Researcher: The target is the NapD protein from Planctomycetota: MPTSGLVITFESEISDRDELLRLLRADPMITVGVVQDNKCAIVLESDSKQQDREYWEWIRSLAGVADLQVAFIGFEEGPESEPPA

The starting binder is an antibody Fv: VH: EVQLQESGPSLVKPSQTLSLTCSVTGDSVSNYFWSWIRKFPGNKLEYMGYITPRGIAAYHPSLKSRISITRDTSKNQHYLQLSSVTTEDTATYYCANLFLGYWGEGTLVTVSA VL: DIVLTQSPATLSVTPGDSVSLSCRASQSISNSLHWYQQKSHESPRLLIKYANKRLSGIPSRFSGSGSGTDFTLSINSVETEDFGMYFCQQGTLTPSTFGGGTKLEIK

The predicted pose of the binder on its target:
């Protein structure tokens, strides 16, 4: 079961951010973390690598998302260390 | 192998609701994003909307007031409903996973009095 | 919405010819452009993703190029099974859009 740590960078529109966060929180595969400044960390727990790729494209396509960075990828139930830069 | 098959009425009267079923075989409906696309006479394709692996749907803004995409995981199916149809909704309707290029055969729906 | 303009609308060729089909976007879409083939009475067949990534099982005579606003699908030495409609698509989910298509027909 893949686990992805992702960082969303928001566009500056405040109404887009609220709707976007509600959409993300509605998906049980997504855990929404702390919103700080114009960024938000999320955790995606998907069923496959293919589903990860579809979710990553989906999140990038949402109104109010300026960027999506993949901070780490895990393939086990437990957490994995972030790869060295 | 994942296969998709659309089903539903081929003729619908204006003002009625068009209801289509996409049957998924070879894998679970919960494993993919599923989209609905239609092709008008004259070969124009229109993206209608999608449903996520967890059943959350989103729609093209031009259709948002009259479209619904839902699923039933126990039947391994997802559905399109389009309300208040007019003759301009006459098209071939497809269900698809656009990431992998899985498409149903398509079903022609004619809206006519 | 992003408008995709395909040209020419119709392209008449003889098997063995090499051809190029154009798709132009109304604003930059980076490499988020995909190519489909659709023959009569068949479903669309995805050929190329992200401008130039050919899907498994697609013949090597098909190739894609371009980025930003101008994209090209090339068919090197057209075969009889290649005749039909070709569409470009930007994006994969809402609000994805499709081009009007190019008909590739036998001369």
């Amino acid at each position: 079961m893949p686990t992805s740590g992702l960082v969303i960078t928001f566009e500056s529109e405040i109404s887009d951010r609220d709707e976007l966060l509600r959409l993300l929180r509605a998906d049980p595969m997504i855990t929404v973390g702390v919103v700080q400044d114009n960024k938000c960390a999320i955790v995606l727990e998907s069923d496959s690598k293919q589903q990860d790729r579809e979710y990553w494209e989906w999140i990038r396509s949402l109104a109010g998302v300026a960027d999506l960075q993949v901070a780490f990828i895990g393939f086990e139930e437990g957490p994995e260390s972030e790869p060295p830069a | 192998e994942v296969q998709l098959q659309e089903s539903g009425p081929s003729l619908v009267k204006p003002s009625q609701t068009l209801s289509l079923t996409c049957s998924v075989t070879g894998d679970s409906v919960s494993n993919y994003f599923w989209s609905w696309i239609r092709k008008f006479p004259g070969n124009k394709l229109e993206y209608m909307g999608y449903i996520t692996p967890r059943g959350i749907a989103a729609y093209h803004p031009s259709l948002k007031s009259r479209i619904s995409i839902t699923r039933d995981t126990s039947k391994n199916q997802h559905y399109l409903q389009l309300s208040s149809v007019t003759t301009e909704d006459t098209a071939t309707y497809y269900c698809a996973n656009l990431f992998l290029g899985y498409w149903g055969e398509g079903t022609l729906v004619t809206v006519s009095a | 919405d992003i408008v995709l303009t395909q040209s020419p609308a119709t392209l008449s060729v003889t098997p063995g010819d090499s051809v190029s089909l154009s798709c132009r976007a109304s604003q930059s879409i980076s490499n988020s452009l995909h190519w489909y083939q659709q023959k009569s009475h068949e479903s669309p067949r995805l050929l190329i993703k992200y401008a130039n990534k050919r899907l498994s099982g697609i013949p090597s005579r098909f190739s894609g190029s371009g980025s930003g606003t101008d994209f090209t699908l090339s068919i090197n030495s057209v075969e009889t099974e290649d005749f039909g409609m070709y569409f470009c698509q930007q994006g994969t989910l809402t609000p994805s859009t499709f081009g009007g298509g190019t008909k590739l027909e036998i001369k």

Where does it sit?

Modeller: Against the target's helix around Glu54, Tyr55 and Trp58, and the region around Asp27. H: and L: mark the binder's heavy and light chains, each numbered sequentially; unprefixed residues are the target's. All structures and binding changes here are computed, and none is confirmed by measurement.

Researcher: H:Asn31 in CDR-H1 grazes Asp47 and Gln51. Does H:Asn31 to Arg disrupt association?

Modeller: No, predicted association is essentially unaffected. Arginine hydrogen-bonds to Gln51 through backbone, but forms no salt bridge with Asp47.

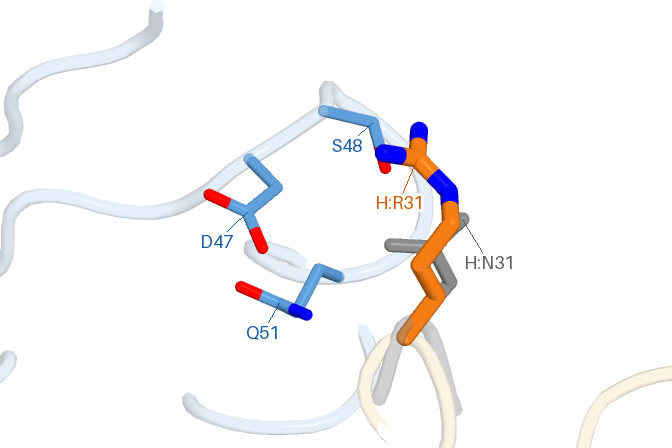
H:Asn31 to Arg near Asp47, Ser48 and Gln51, with the old side chain gray, the new orange and target residues blue. Only one of the repeated predictions is pictured each time, with dashes for its possible hydrogen bonds; a bond that most other predictions lack is treated as absent in the text.

Researcher: What's H:Asn31 to Asp likely to do to binding?

Modeller: Likely nothing. It makes the same backbone bond, despite sitting near the like-charged Asp47. Charge seems unimportant here.

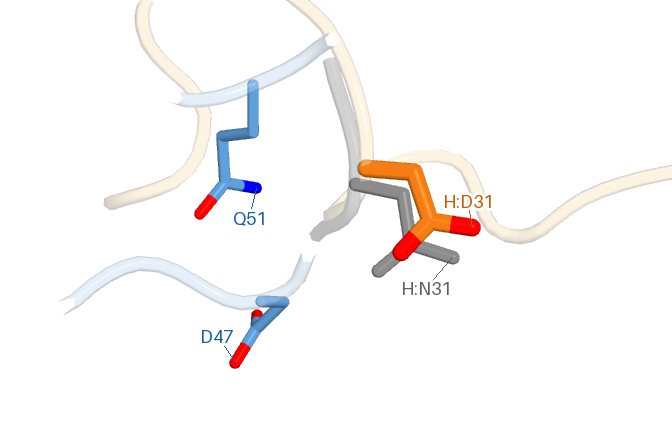
H:Asn31 to Asp, with Asp47 and Gln51.

Researcher: H:Pro53 in CDR-H2 rests against Gln51 and Tyr55. How does H:Pro53 to Trp stack up against the parent?

Modeller: Far behind in predicted binding, with no reliable pose. The indole may be too large, or the loop may need proline's rigidity.

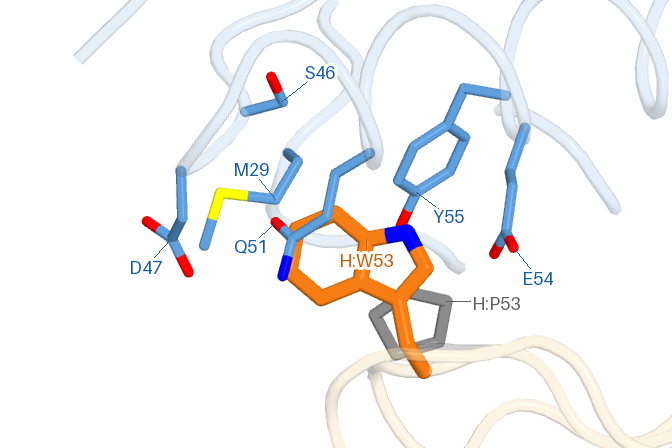
H:Pro53 to Trp, with Met29, Asp47, Gln51 and Tyr55.

Researcher: H:Phe33 in CDR-H1 lies against Glu54, Tyr55 and Trp58, with a backbone hydrogen bond to Glu54. Does H:Phe33 to Tyr weaken or strengthen association?

Modeller: It is predicted to weaken it greatly, and the pose becomes uncertain. Perhaps this close packing cannot accommodate a hydroxyl.

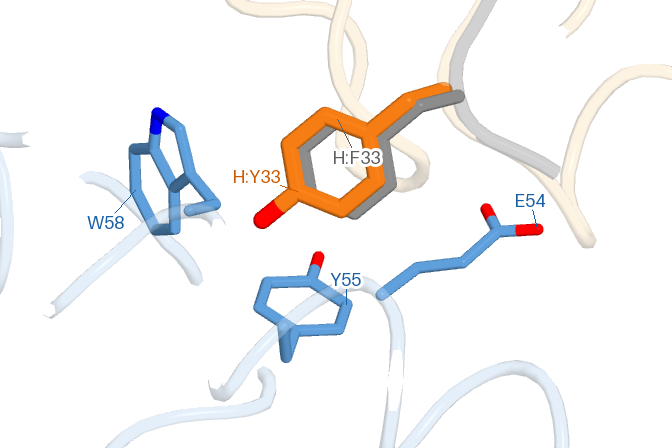
H:Phe33 to Tyr, overlaid on the parent's pose, with Glu54, Tyr55 and Trp58.

Researcher: H:Ile56 in CDR-H2 touches Ala26 and Asp27. Does H:Ile56 to Lys help or hurt?

Modeller: It hurts predicted binding badly, leaving no dependable pose. A flexible, charged chain probably replaces isoleucine's nonpolar packing poorly.

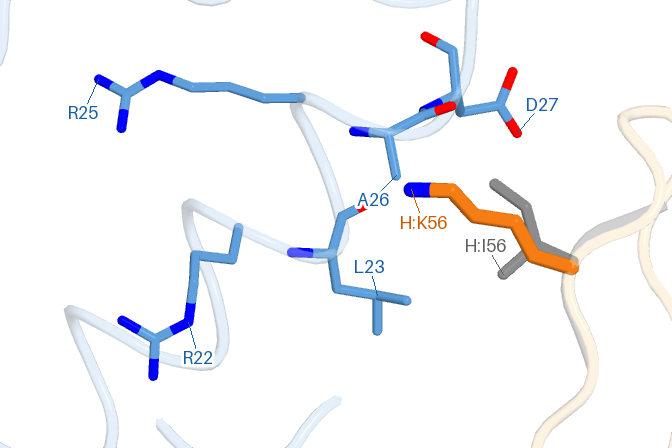
H:Ile56 to Lys, overlaid on the parent's pose, with Arg22, Arg25, Ala26 and Asp27.

Researcher: H:Tyr32 in CDR-H1 brushes Gln50 and Glu54. Does H:Tyr32 to Trp disrupt association?

Modeller: Yes, in the prediction. No pose is trustworthy, so crowding by the larger ring is only a guess.

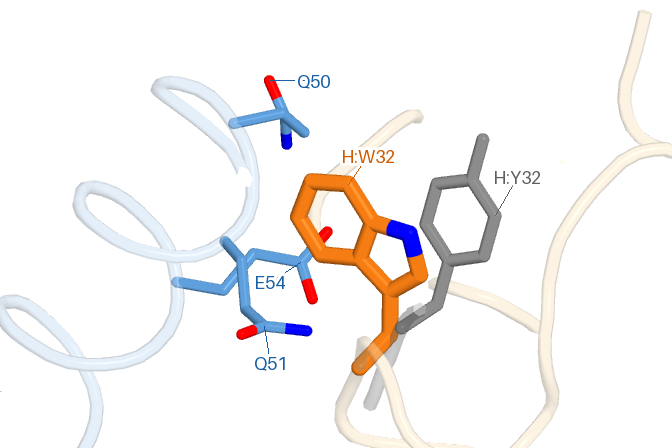
H:Tyr32 to Trp, overlaid on the parent's pose, with Gln50, Gln51 and Glu54.

Researcher: H:Arg54 in CDR-H2 lies along Asp27, Pro28 and Met29 and forms a salt bridge with Asp47. What's H:Arg54 to Ser likely to do?

Modeller: Likely enhance binding greatly, and this becomes the parent. Serine gives up the salt bridge, but hydrogen-bonds to Asp27 and Tyr55 while staying against Pro28. A short polar side chain probably fits more snugly, without the cost of immobilizing arginine.

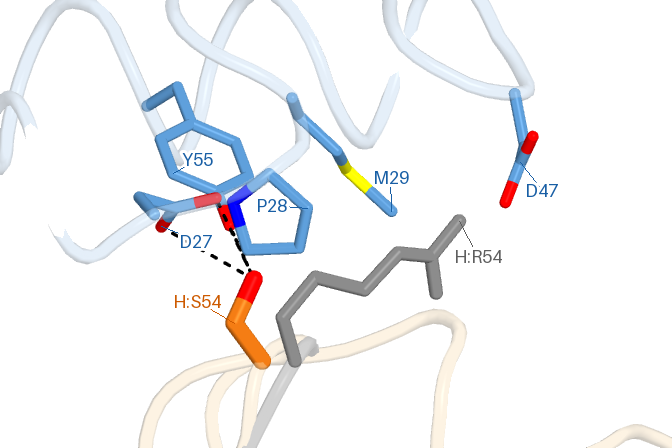
H:Arg54 to Ser, with Asp27, Pro28, Met29, Asp47 and Tyr55.

Researcher: In this parent H:Ile56 rests on Ala26. How does H:Ile56 to Ser compare?

Modeller: Its predicted binding falls behind. Serine makes no lasting contact, and H:Ser54 loses its bond to Tyr55. Given the lysine result too, isoleucine's nonpolar bulk may steady this loop.

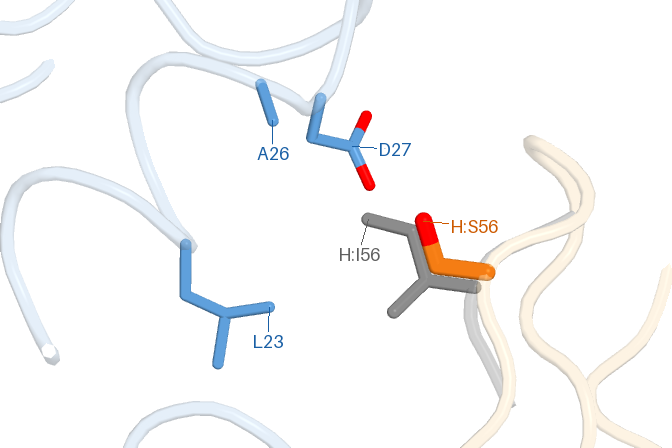
H:Ile56 to Ser, with Leu23, Ala26 and Asp27.

Researcher: H:Ser30 in CDR-H1 only just reaches Gln51. Does H:Ser30 to Asp weaken or strengthen association?

Modeller: Neither, by prediction. Aspartate also only skims Gln51, so its charge probably has little to act on.

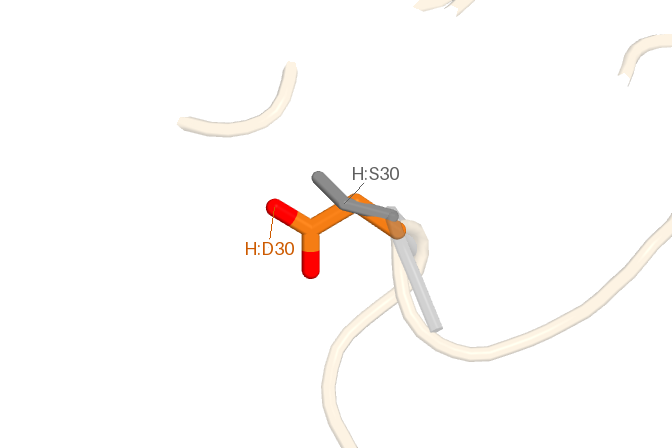
H:Ser30 to Asp, with no target residue close enough to draw.

Researcher: L:Ser32 in CDR-L1 has no stable contact, and L:Thr92 in CDR-L3 grazes Glu57. Do L:Ser32 to Asn and L:Thr92 to Lys together help or hurt?

Modeller: They help predicted binding, and both carry forward. L:Asn32 still has no stable contact, while L:Lys92 brushes Arg60, Ser61 and Ala66. L:Leu93 moves from Trp58 to Ala63, and L:Thr94 gains hydrogen bonds with Ser61. That repositioning of CDR-L3 may explain the gain, but neither substitution can be credited alone.

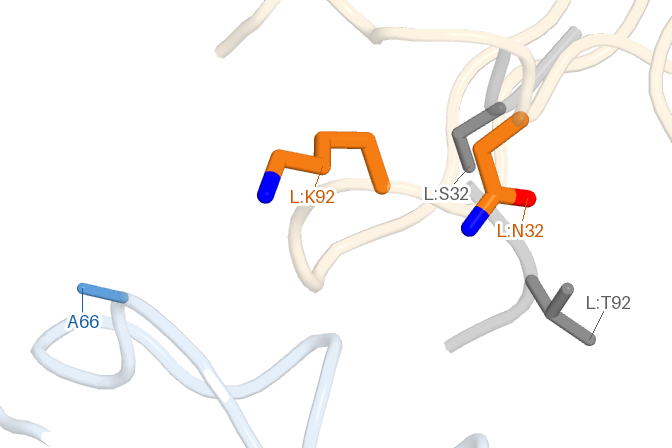
L:Thr92 to Lys and L:Ser32 to Asn, with Ala66 and the old binder overlaid on the new pose.

Researcher: H:Phe33 still sits against Glu54, Tyr55 and Trp58. Does H:Phe33 to Leu disrupt association?

Modeller: Yes, modelled association suffers. Leucine keeps the backbone bond and the Trp58 contact, but loses the packing against Glu54 and Tyr55. The site seems to want a flat, unsubstituted ring.

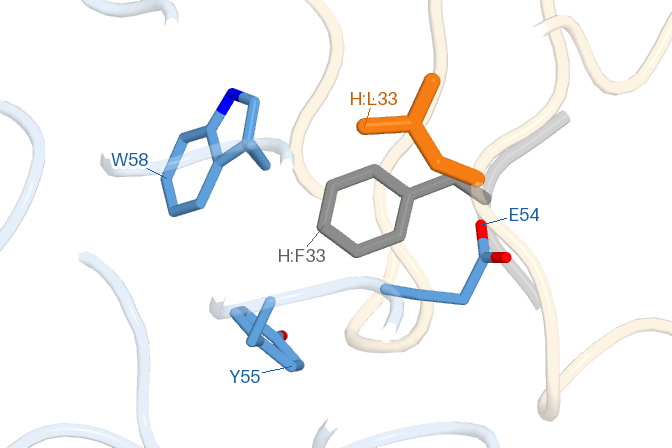
H:Phe33 to Leu, with Glu54, Tyr55 and Trp58.

Researcher: H:Tyr50 in CDR-H2 both leans on Trp58 and hydrogen-bonds to it. What's H:Tyr50 to Phe likely to do?

Modeller: Likely diminish binding. The ring stays against Trp58 but the hydrogen bond goes, and H:Phe99 shifts off Trp58 toward Gln50 and Arg53. The hydroxyl probably helps align this aromatic cluster.

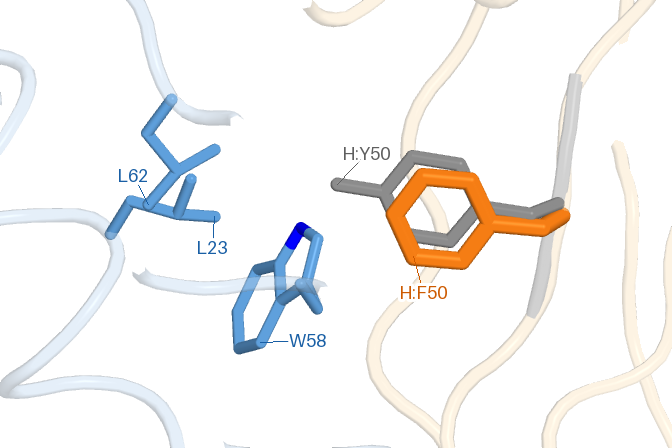
H:Tyr50 to Phe, with Leu23, Trp58 and Leu62.

Researcher: On the light chain, L:Tyr50 in CDR-L2 hydrogen-bonds to Glu57. How does L:Tyr50 to Asp stack up?

Modeller: Roughly level in predicted binding, so the parent stays. Aspartate holds no contact, but framework residue L:Lys49 gains a salt bridge to Glu57, which may compensate.

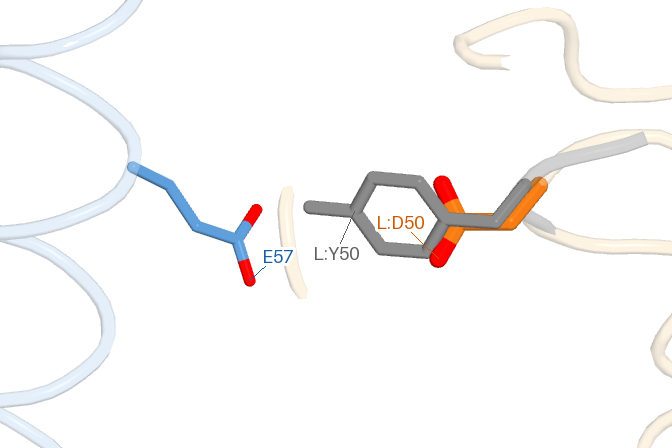
L:Tyr50 to Asp, with Glu57.

Researcher: Take H:Phe33 to Tyr, on the helix, with L:Tyr50 to Asn, at the Glu57 bond. Does the pair weaken or strengthen association?

Modeller: It weakens predicted association sharply. H:Tyr33 keeps phenylalanine's contacts, while L:Asn50 lets go of Glu57. The contacts don't explain so large a drop. H:Tyr33 is the likelier cause, having fared badly alone, though this step cannot separate them.

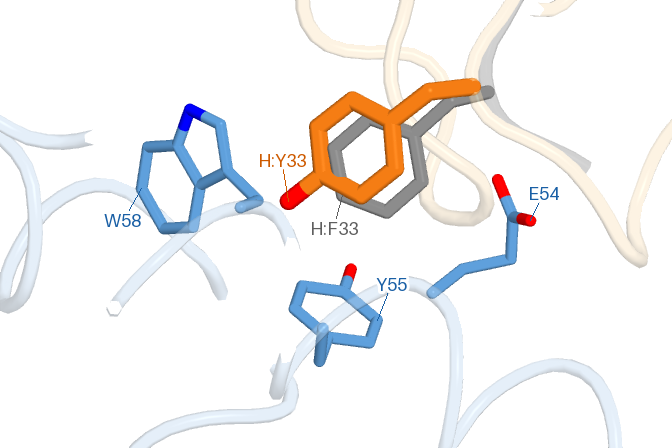
H:Phe33 to Tyr, with Glu54, Tyr55 and Trp58.

Researcher: H:Tyr50 holds Trp58, and H:Pro53 meets Gln51 and Tyr55. Do H:Tyr50 to Val and H:Pro53 to Tyr help or hurt?

Modeller: They hurt predicted binding severely. H:Tyr53 adds contact with Met29 and a hydrogen bond to Asp47, but H:Val50 scarcely reaches Trp58, and H:Phe99 leaves it. Either substitution could be responsible, since both positions resisted earlier changes.

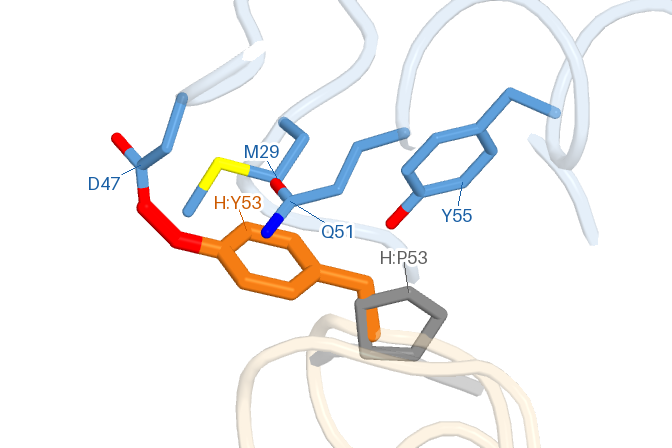
H:Pro53 to Tyr, with Met29, Asp47, Gln51 and Tyr55.

Researcher: H:Leu100 in CDR-H3 rests against Gln50. Does H:Leu100 to Lys disrupt association?

Modeller: No, association is predicted to improve, making this the parent. Lysine only brushes Gln50 and Glu54. H:Asn31 now engages Ser48 and Gln50, and H:Tyr32 meets Glu54, while H:Ile56 leaves Ala26. Those shifts also occur in poorer variants, so they don't explain the gain. A positive charge near Glu54 might, though no salt bridge appears.

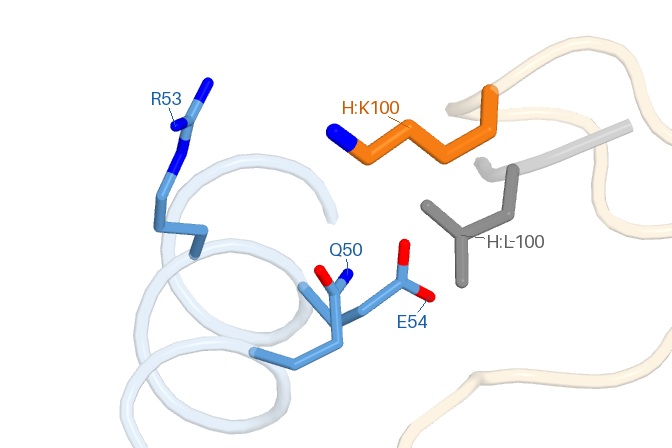
H:Leu100 to Lys, with Gln50, Arg53 and Glu54.

Researcher: H:Thr52 in CDR-H2 lightly touches Asp27 and Tyr55. What's H:Thr52 to Leu likely to do?

Modeller: Likely diminish binding greatly. Leucine presses against Tyr55 and Trp58, but L:Lys92 loses the parent's hydrogen bonds to the backbone of Arg60 and Leu62, and its contact with Ser61. The added bulk may tilt the binder.

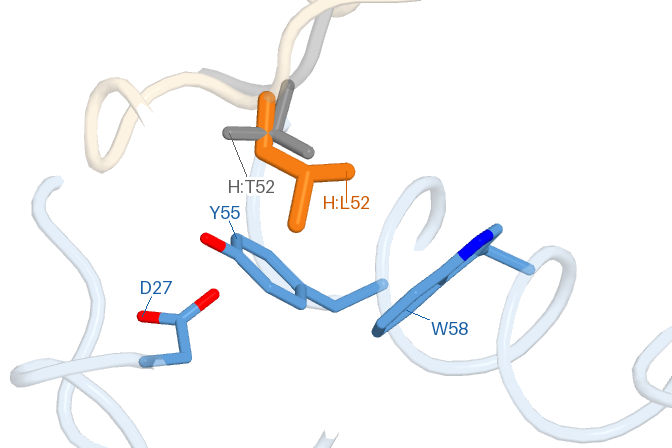
H:Thr52 to Leu, with Asp27, Tyr55 and Trp58.

Researcher: Which design is best overall?

Modeller: The one carrying H:Arg54 to Ser, L:Ser32 to Asn, L:Thr92 to Lys and H:Leu100 to Lys. It is predicted to bind far better than the start, with a confidently modelled interface.

Its sequence is: VH: EVQLQESGPSLVKPSQTLSLTCSVTGDSVSNYFWSWIRKFPGNKLEYMGYITPSGIAAYHPSLKSRISITRDTSKNQHYLQLSSVTTEDTATYYCANLFKGYWGEGTLVTVSA VL: DIVLTQSPATLSVTPGDSVSLSCRASQSISNNLHWYQQKSHESPRLLIKYANKRLSGIPSRFSGSGSGTDFTLSINSVETEDFGMYFCQQGKLTPSTFGGGTKLEIK

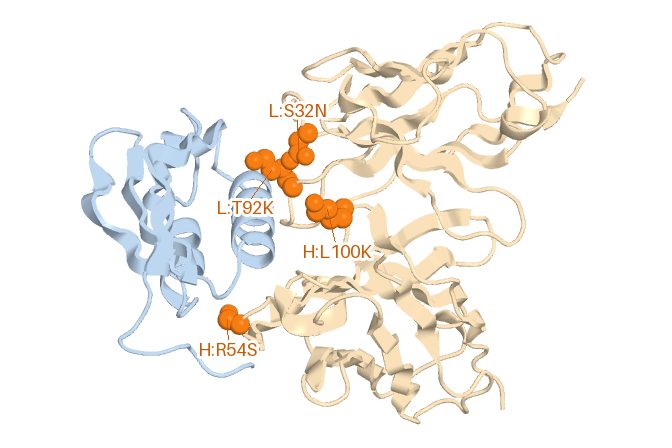
The final complex, with the target pale blue, the binder pale orange and the changed side chains as orange spheres.

Researcher: What does this target want from a binder?

Modeller: The predictions favor an aromatic core on the helix: H:Phe33 against Glu54, Tyr55 and Trp58, and H:Tyr50 with its hydroxyl bonded to Trp58. H:Phe99 and H:Asn97 also engage the helix, but were never varied.

In CDR-H2 they favor compact H:Thr52 and H:Pro53, a small hydrogen-bonding H:Ser54 between Asp27 and Tyr55, and nonpolar H:Ile56. At the edges they favor H:Lys100 near Glu54, and the pairing of L:Asn32 with L:Lys92, whose loop meets the target from Arg60 to Val65. H:Ser30, H:Asn31 and L:Tyr50 tolerate the charges tried.

They argue against extra bulk at H:Tyr32, H:Thr52 or H:Pro53, against altering H:Phe33 or H:Tyr50, and against polar replacements for H:Ile56. A new contact is a poor trade if it displaces those already in place.